Q: The target is a HicA family toxin from a type II toxin-antitoxin system of Alphaproteobacteria.

Target sequence: MARKRSLLARMKANPRADWTIADLQTLCDETGLTITSPGSGSHYKIHSPHLSGILTVPARRPIKPVYVRMLVALCESHLGERGAQE

Starting nanobody sequence: QVQLQESGGGLVQAGGSLRVSCAASGRTSSINTVAWFRQAPGKEREFLAAMFWGGVLEYGDSVRGRFTISRDYAKNSVDLQLDGLRPEDTAVYYCAAARNMGPPEEPSTYDYWGQGTQVTVSS

The two are predicted to dock like this:
């Protein structure tokens, strides 16, 4: 019997996988992070309503592992703050 | 405001090592990125390494494997260990800090800069 792993856990385990902007958007939607499309620009902006600071991610493929690692760190802090307020 | 002060520069022979340190003071609670750059005479500032929240690290290609960024919790500083030094590493080394996380190699990412510390590597 296999347990379903979360997108966050999969990104944390392998930031070098071929993650897409759609994957990043899905993670933000699932966790309550705000992600803003660049419109005609070249970068997405991601932030938490519970934390200061904005993560800027280039919209081009492939997404460098450093941005996946930064997003995972942001997401873990975001979920920690959200859970503590319950 | 945030003030950054580098220390640890000096003269060292090729093949040697040096540790530079960045101490931050002021309203540091909003800082989410600390980075090291260097600038040799007549050249643009070059990205060396960055530390983001959660301990996420990134290195410039020219120094990967030779330089190591770390936090010294006792001194409350962000340090750069410079190993395998070459005369081409001679430069002023700058600490930089940002409230946000963006492309680490771009100087415009950073809100605050130190005055720099000179590292000179003799042949």
């Amino acid at each position: 019997m296999a347990r379903k792993r979360s997108l966050l856990a999969r990104m944390k385990a392998n930031p070098r996988a071929d993650w897409t902007i759609a994957d990043l958007q899905t993670l933000c939607d699932e966790t309550g992070l705000t992600i803003t499309s660049p419109g005609s620009g070249s970068h997405y902006k991601i932030h938490s309503p519970h934390l200061s600071g904005i993560l800027t991610v280039p919209a081009r493929r492939p997404i460098k592992p450093v941005y996946v690692r930064m997003l995972v760190a942001l997401c873990e802090s975001h979920l920690g703050e959200r859970g503590a307020q319950e | 405001q945030v003030q950054l002060q580098e220390s640890g520069g000096g003269l060292v022979q090729a093949g040697g090592s040096l540790r530079v340190s960045c101490a931050a003071s002021g309203r540091t609670s909003s800082i989410n990125t600390v980075a090291w750059f260097r600038q040799a005479p007549g050249k643009e500032r070059e990205f060396l390494a960055a530390m983001f929240w959660g301990g996420v690290l990134e290195y410039g290609d020219s120094v990967r494997g030779r330089f190591t960024i770390s936090r010294d919790y006792a001194k409350n500083s962000v340090d750069l260990q410079l190993d395998g030094l070459r005369p081409e590493d001679t430069a002023v080394y700058y600490c930089a800090a940002a409230r946000n996380m963006g492309p680490p190699e771009e100087p415009s990412t950073y809100d605050y800069w130190g005055q720099g510390t000179q590292v000179t590597v003799s042949s």

A: Every structure and outcome here is a computed prediction, with no experiment to confirm it.

Q: With each chain numbered sequentially, the first change is p.Val56Leu in the binder's CDR2, where valine rests against target Arg69 and Met70. Does it bring about stronger predicted binding than the starting sequence?

A: No, predicted binding weakens sharply, and the start remains the parent sequence. The design finds no reliable position on the target. Leucine reaches farther than valine and may not fit the space.

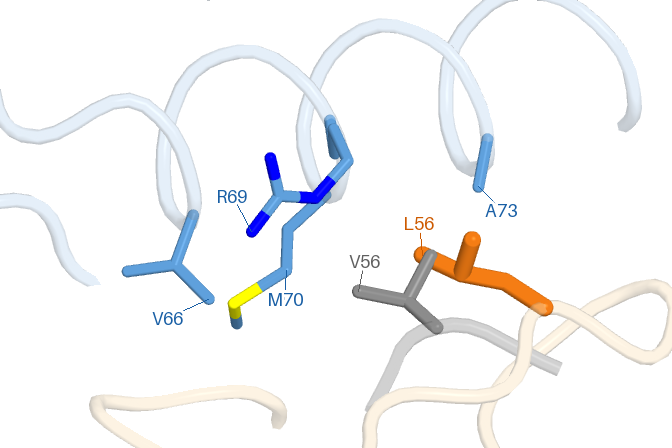
The p.Val56Leu change, with the old side chain in gray, the new one in orange, and target Val66, Arg69, Met70 and Ala73 in blue. Here and below, any dashes link polar atoms that lie close in one sampled model; a bond that most other predictions lack is treated as absent in the text.

Q: Take p.Val56Arg/p.Pro103Ser, which replaces that valine and a CDR3 proline lying against target His43. Does it show enhanced predicted affinity?

A: No, predicted affinity is greatly diminished, with no trustworthy complex. An arginine beside target Arg69 could be repelled, though either change may be responsible.

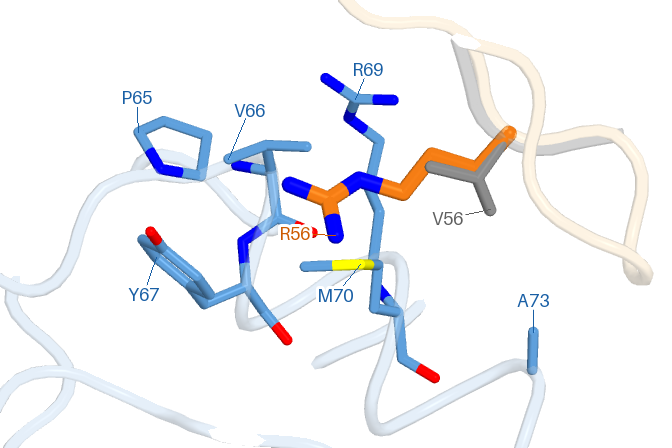
The p.Val56Arg change, overlaid on the parent's pose, near target Val66, Arg69 and Met70.

Q: Binder Asn100 in CDR3 touches target Ile54 and hydrogen-bonds to its backbone. Is p.Asn100Met positive, negative or null for predicted affinity?

A: Strongly negative, most likely. No dependable binding position emerges. Methionine lacks asparagine's amide, so losing that hydrogen bond is a plausible cause.

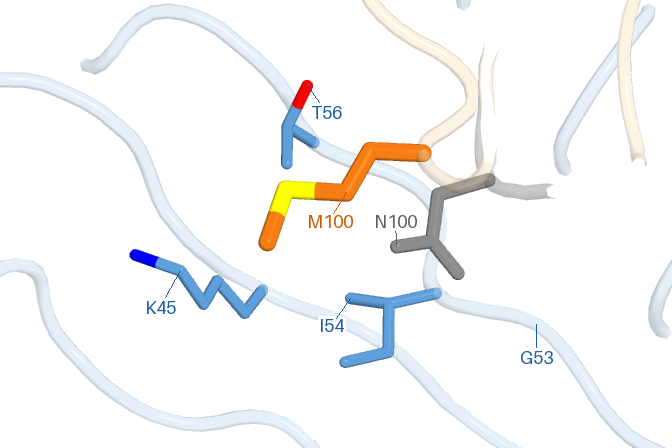
The p.Asn100Met change beside target Gly53, Ile54 and Thr56.

Q: Binder Leu57 in CDR2 hydrogen-bonds through its backbone to target Arg69, and binder Pro103 meets target His43. Is p.Leu57Thr/p.Pro103Ile expected to hold the target more firmly?

A: Yes, more firmly in the prediction, and this becomes the parent sequence. Thr57 keeps the backbone bond, Ile103 still meets His43, and binder Asn32 gains a hydrogen bond to target Ser52. Isoleucine may offer a better nonpolar surface, but neither change can be credited alone.

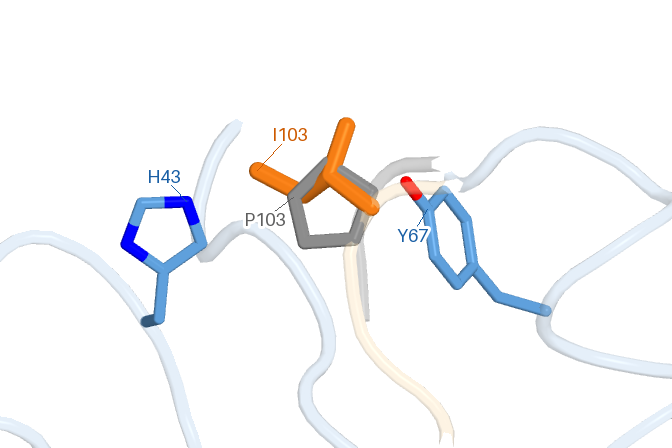
The p.Pro103Ile change with target His43 and Tyr67.

Q: In CDR2, Glu58 leans on target Val66 and forms a salt bridge with target Arg69. Does p.Glu58Asp bring about stronger predicted binding?

A: Yes, stronger binding is predicted, and the change is carried forward. Asp58 keeps the Val66 contact but gives up the salt bridge, while binder Phe52 regains packing against Val66. The shorter side chain may let this region settle more closely.

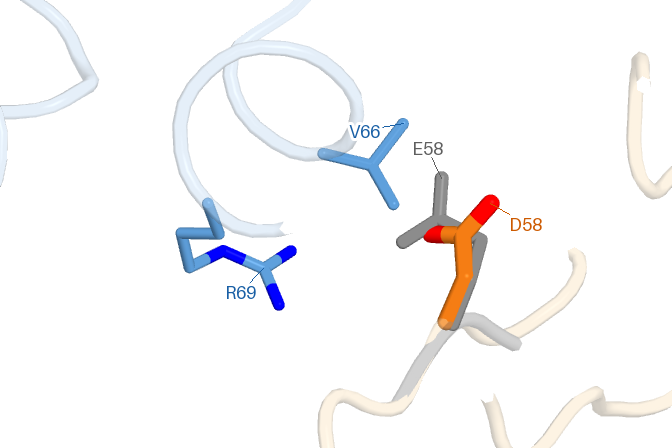
The p.Glu58Asp change with target Val66 and Arg69.

Q: Does p.Asn100Lys, replacing the amide bonded to the backbone of target Ile54, show enhanced predicted affinity over this new parent sequence?

A: No, computed affinity is much diminished, and the binder's placement is uncertain. Lysine can donate hydrogen bonds, but its long, charged side chain probably cannot reproduce asparagine's geometry.

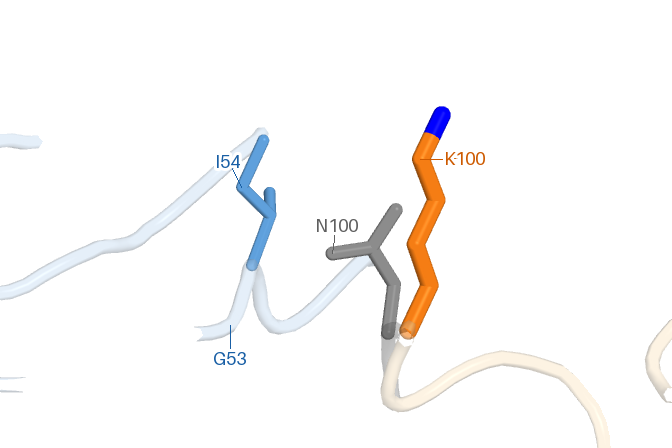
The p.Asn100Lys change beside target Gly53 and Ile54.

Q: In CDR2, Gly54 grazes target Ala73, and Val56 sits against target Arg69 and Met70. How does p.Gly54Asp/p.Val56Ile rate for predicted affinity?

A: Very negative, most likely, with no credible complex to inspect. Aspartate brings charge toward a nonpolar patch, and isoleucine adds bulk where leucine also fares poorly. Either could explain the loss.

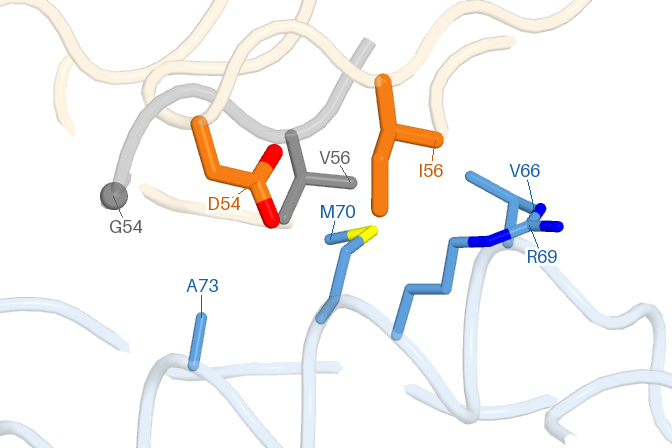
The p.Gly54Asp/p.Val56Ile changes near target Arg69, Met70 and Ala73.

Q: Binder Phe52 in CDR2 covers target Val66 and Met70, and binder Asp58 also touches Val66. Is p.Phe52His/p.Asp58Gly expected to leave the target more firmly bound?

A: No, far less firmly in the prediction, and no clear binding mode appears. Histidine is more polar than phenylalanine and glycine has no side chain, so together they may leave this nonpolar helix surface poorly covered.

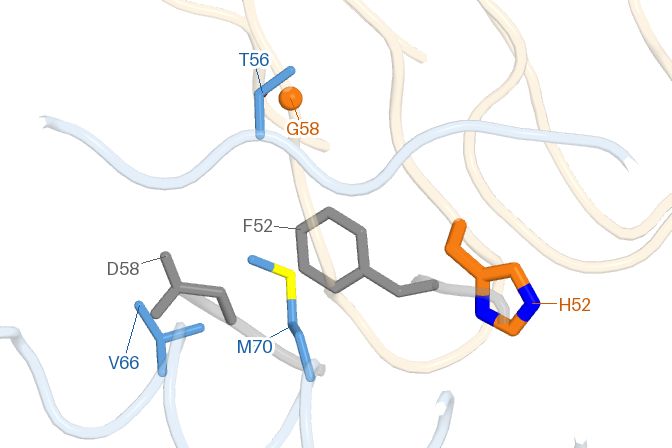
The p.Phe52His/p.Asp58Gly changes with target Thr56, Val66 and Met70.

Q: In the parent sequence, Ile103 nestles against target His43 and Pro58. Does p.Ile103Val bring about stronger predicted binding?

A: No, predicted binding weakens. Valine only skims target His43, Pro58 and Tyr67. Binder Trp53 also loses its contact with target Ala73, as does binder Val56 with target Met70. Isoleucine's extra carbon seems to supply useful reach.

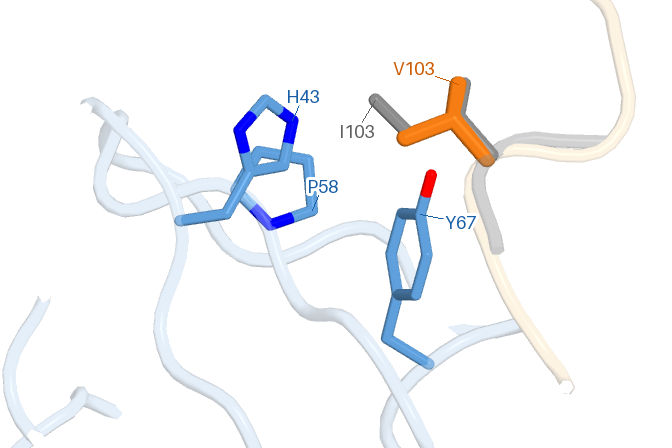
The p.Ile103Val change among target His43, Pro58 and Tyr67.

Q: Asn32 in CDR1 hydrogen-bonds to target Ser52, while binder Val56 contacts target Arg69 and Met70. Does p.Asn32Tyr/p.Val56Leu show enhanced predicted affinity?

A: No, modelled affinity is greatly diminished, and the design has no reliable placement. The leucine is damaging by itself in the starting sequence, so the tyrosine's effect cannot be read from this pair.

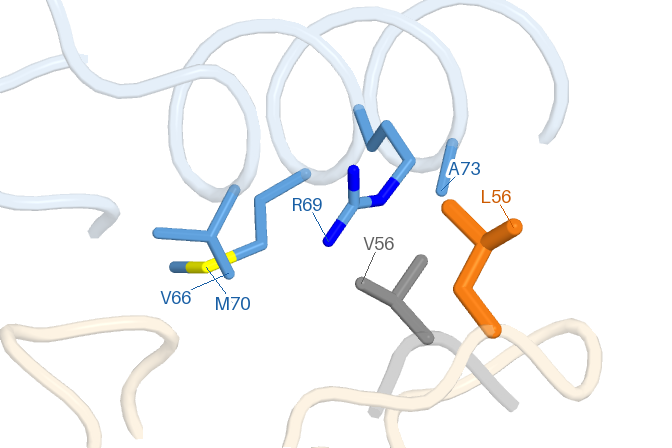
The p.Val56Leu change near target Val66, Arg69, Met70 and Ala73.

Q: Rate p.Asn100Gly, which removes the binder side chain bonded to target Ile54, as positive, negative or null for predicted affinity.

A: Strongly negative, most likely. Glycine hardly reaches Ile54, and the hydrogen bond is gone. Binder Asn32 also loses its bond to target Ser52, and binder Trp53 its packing against target Ala73. This suggests that Asn100 helps position the neighbouring loops.

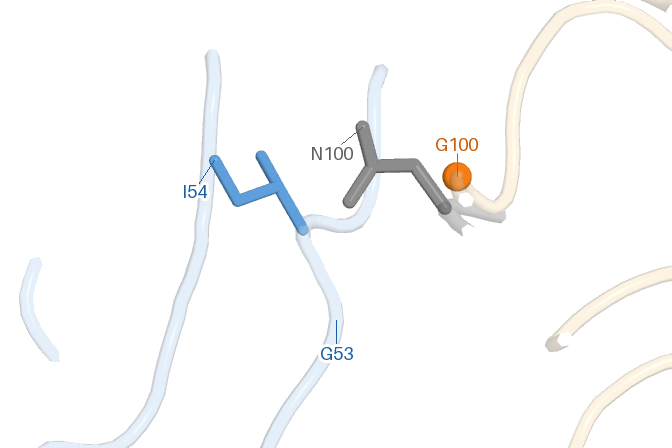
The p.Asn100Gly change beside target Gly53 and Ile54.

Q: Near Asn100 and its bond to target Ile54, binder Gly102 brushes target Thr56, Tyr67 and Met70. Is p.Asn100Gln/p.Gly102Ala expected to grip more firmly?

A: No, the predicted grip is much weaker, with no convincing complex. Glutamine keeps the amide but may push it too far out, and alanine may crowd the loop. The effects cannot be separated.

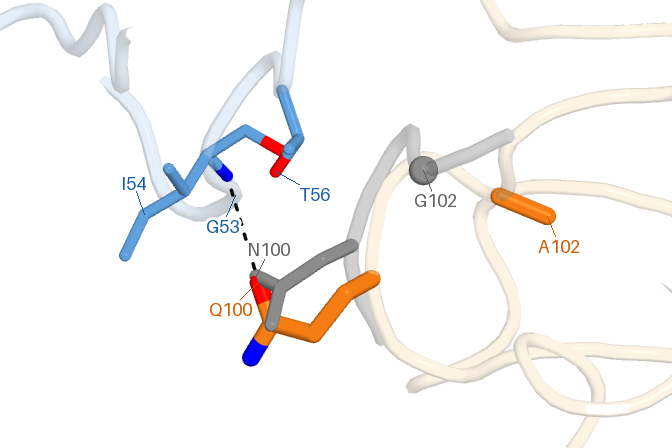
The p.Asn100Gln/p.Gly102Ala changes with target Gly53, Ile54 and Thr56.

Q: In CDR3, Ile103 contacts target His43 and Pro58, and Pro104 lies against target Tyr67. Does p.Ile103Val/p.Pro104Ala bring about stronger predicted binding?

A: No, predicted binding weakens greatly. Val103 keeps only the Pro58 packing, and Ala104 makes no lasting contact. The drop exceeds that of p.Ile103Val alone, suggesting that the proline ring matters for meeting Tyr67 or shaping the loop.

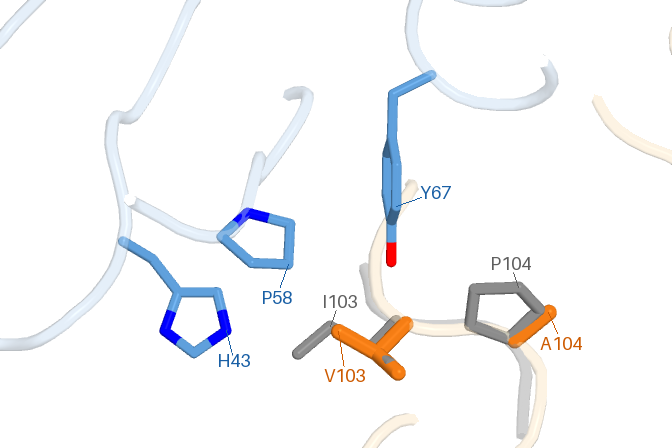
The p.Ile103Val/p.Pro104Ala changes among target His43, Pro58 and Tyr67.

Q: Does p.Asn32Ser, at the CDR1 residue that hydrogen-bonds to target Ser52, show enhanced predicted affinity?

A: No, expected affinity falls steeply, and the binder cannot be placed with confidence. Serine is polar too, but may be too short to make the same bond.

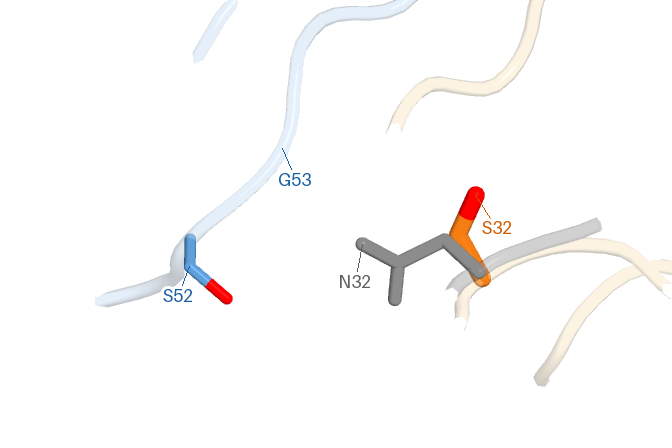
The p.Asn32Ser change beside target Ser52 and Gly53.

Q: Trp53 in CDR2 spreads across target Leu51, Ala73, Leu74 and Ser77. How does p.Trp53Leu rate for predicted affinity?

A: Positive, most likely, and it joins the parent sequence. Leu53 rests against Leu74, while binder Phe52 loses its contact with target Val66. The reduced contacts do not explain the gain, though a smaller nonpolar group may fit the helix more easily.

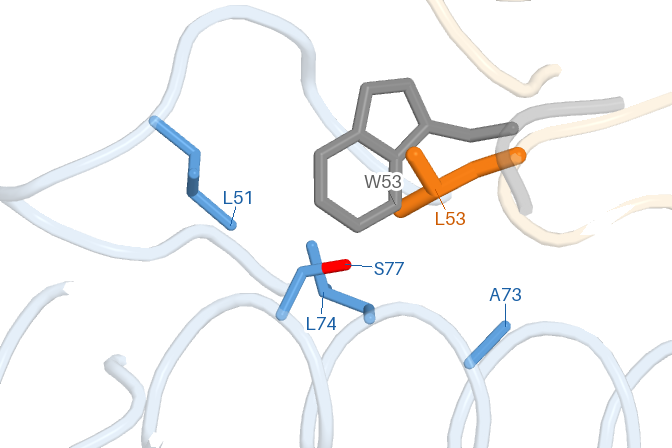
The p.Trp53Leu change with target Leu51, Ala73, Leu74 and Ser77.

Q: In CDR3, Gly102 now skims target Ile54, Thr56 and Met70, and Glu106 has no consistent target partner. Is p.Gly102Pro/p.Glu106Leu expected to bind more firmly?

A: No, far less firmly in the prediction. Pro102 just grazes Met70, and Leu106 stays unengaged. Binder Phe52 and Met101 gain packing against target Val66 and Leu74, respectively. However, Met101 loses its backbone bond to target Thr56, binder Asn32 its bond to target Ser52, and binder Ile103 its contact with target Pro58. Proline's constrained backbone may distort the pairing with the target strand, although it is not tested alone.

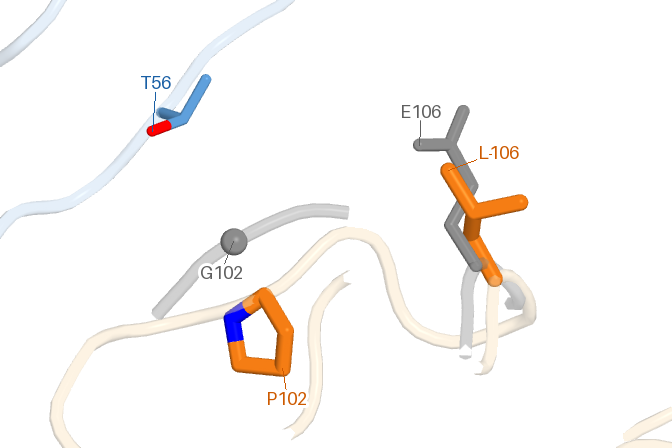
The p.Gly102Pro/p.Glu106Leu changes with target Thr56.

Q: Ser30 in CDR1 lightly touches target Ser52, and binder Asn100 bonds to target Ile54. Does p.Ser30Trp/p.Asn100Ser bring about stronger predicted binding?

A: No, predicted binding weakens sharply. Trp30 still only brushes Ser52, Ser100 loses the Ile54 bond, and binder Asn32 loses its bond to Ser52. Binder Met101 gains contact with target Leu74, while binder Ile103 gains packing against target Thr56 and a backbone hydrogen bond to target Tyr67. These apparently cannot compensate, which fits the other Asn100 replacements, though tryptophan may contribute.

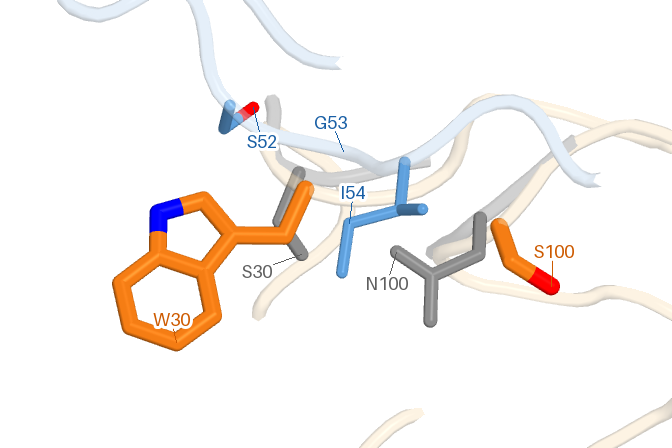
The p.Ser30Trp/p.Asn100Ser changes near target Ser52, Gly53 and Ile54.

Q: Thr33 in CDR1 makes no persistent target contact, and binder Phe52 sits against target Met70. Does p.Thr33Ala/p.Phe52Ile show enhanced predicted affinity?

A: Yes, predicted affinity is enhanced, and both changes are kept. Ile52 holds the Met70 contact, Ala33 remains unengaged, and binder Asn32 loses a hydrogen bond to target Ser52. These contacts do not account for the improvement, and neither change is isolated.

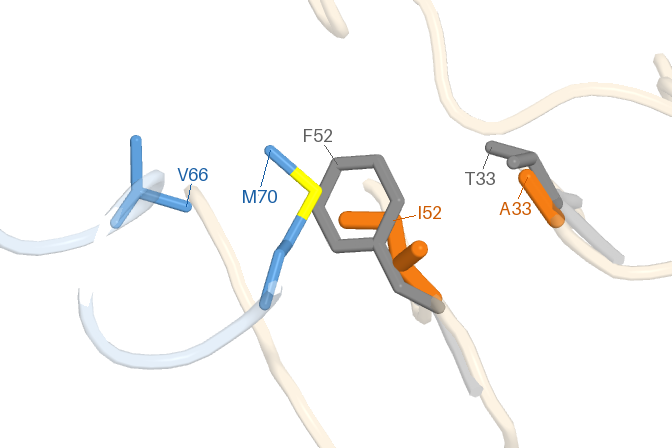
The p.Thr33Ala/p.Phe52Ile changes with target Val66 and Met70.

Q: Binder Ile52 and Asp58 touch target Met70 and Val66, respectively. Rate p.Ile52Pro/p.Asp58Phe for predicted affinity.

A: Strongly negative, most likely, without a dependable complex. Proline removes a backbone hydrogen-bond donor and could deform CDR2, while phenylalanine may be too bulky at position 58.

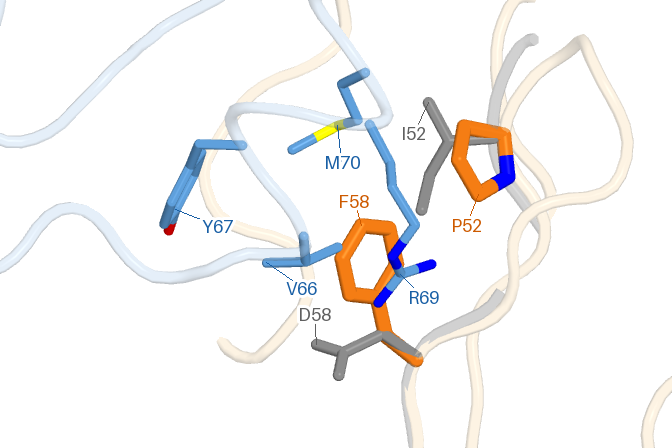
The p.Ile52Pro/p.Asp58Phe changes, overlaid on the parent's pose, near target Val66, Tyr67, Arg69 and Met70.

Q: Which design is best overall?

A: It carries p.Thr33Ala/p.Phe52Ile/p.Trp53Leu/p.Leu57Thr/p.Glu58Asp/p.Pro103Ile. Its interface is confidently modelled, and its predicted binding is far better than that of the start.

Final sequence: QVQLQESGGGLVQAGGSLRVSCAASGRTSSINAVAWFRQAPGKEREFLAAMILGGVTDYGDSVRGRFTISRDYAKNSVDLQLDGLRPEDTAVYYCAAARNMGIPEEPSTYDYWGQGTQVTVSS

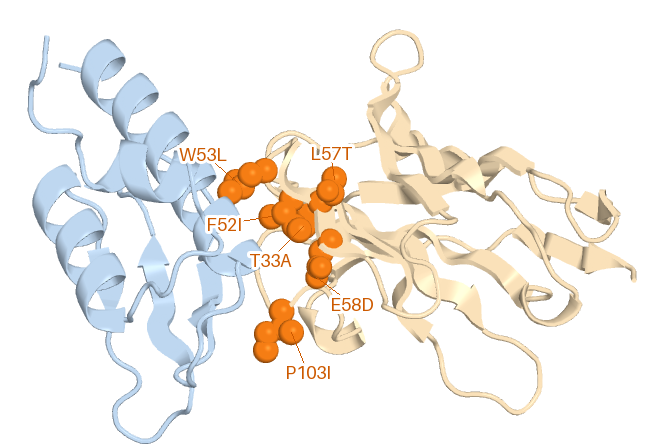
The whole final complex, with the target in pale blue, the binder in pale orange, and side chains that differ from the start as orange spheres.

Q: What does this target want from a binder?

A: The predictions favor a CDR3 that pairs with the target's backbone. Binder Met101 makes backbone-to-backbone bonds with target Ile54 and Thr56, and Asn100 adds a short amide that no tested replacement matches. Farther along the binder, Ile103 supplies nonpolar reach toward target His43 and Pro58, Pro104 meets target Tyr67 and Met70, and Glu105, never varied, forms a salt bridge with target Lys64.

Against the target helix from Val66 to Leu74, they favor moderately sized aliphatic side chains in CDR2: Ile52, Leu53 and Val56. Binder Thr57 bonds through its backbone to target Arg69, and aspartate is preferred to glutamate at binder position 58, even at the cost of a salt bridge. In CDR1 they favor keeping Asn32, which bonds to the backbone of target Ser52 in the final complex.

They disfavor replacing binder Asn100, enlarging Val56, or shortening Asn32 or Ile103. Designs that alter binder Gly54, Gly102 or Pro104 also fare poorly, although that evidence comes only from paired changes.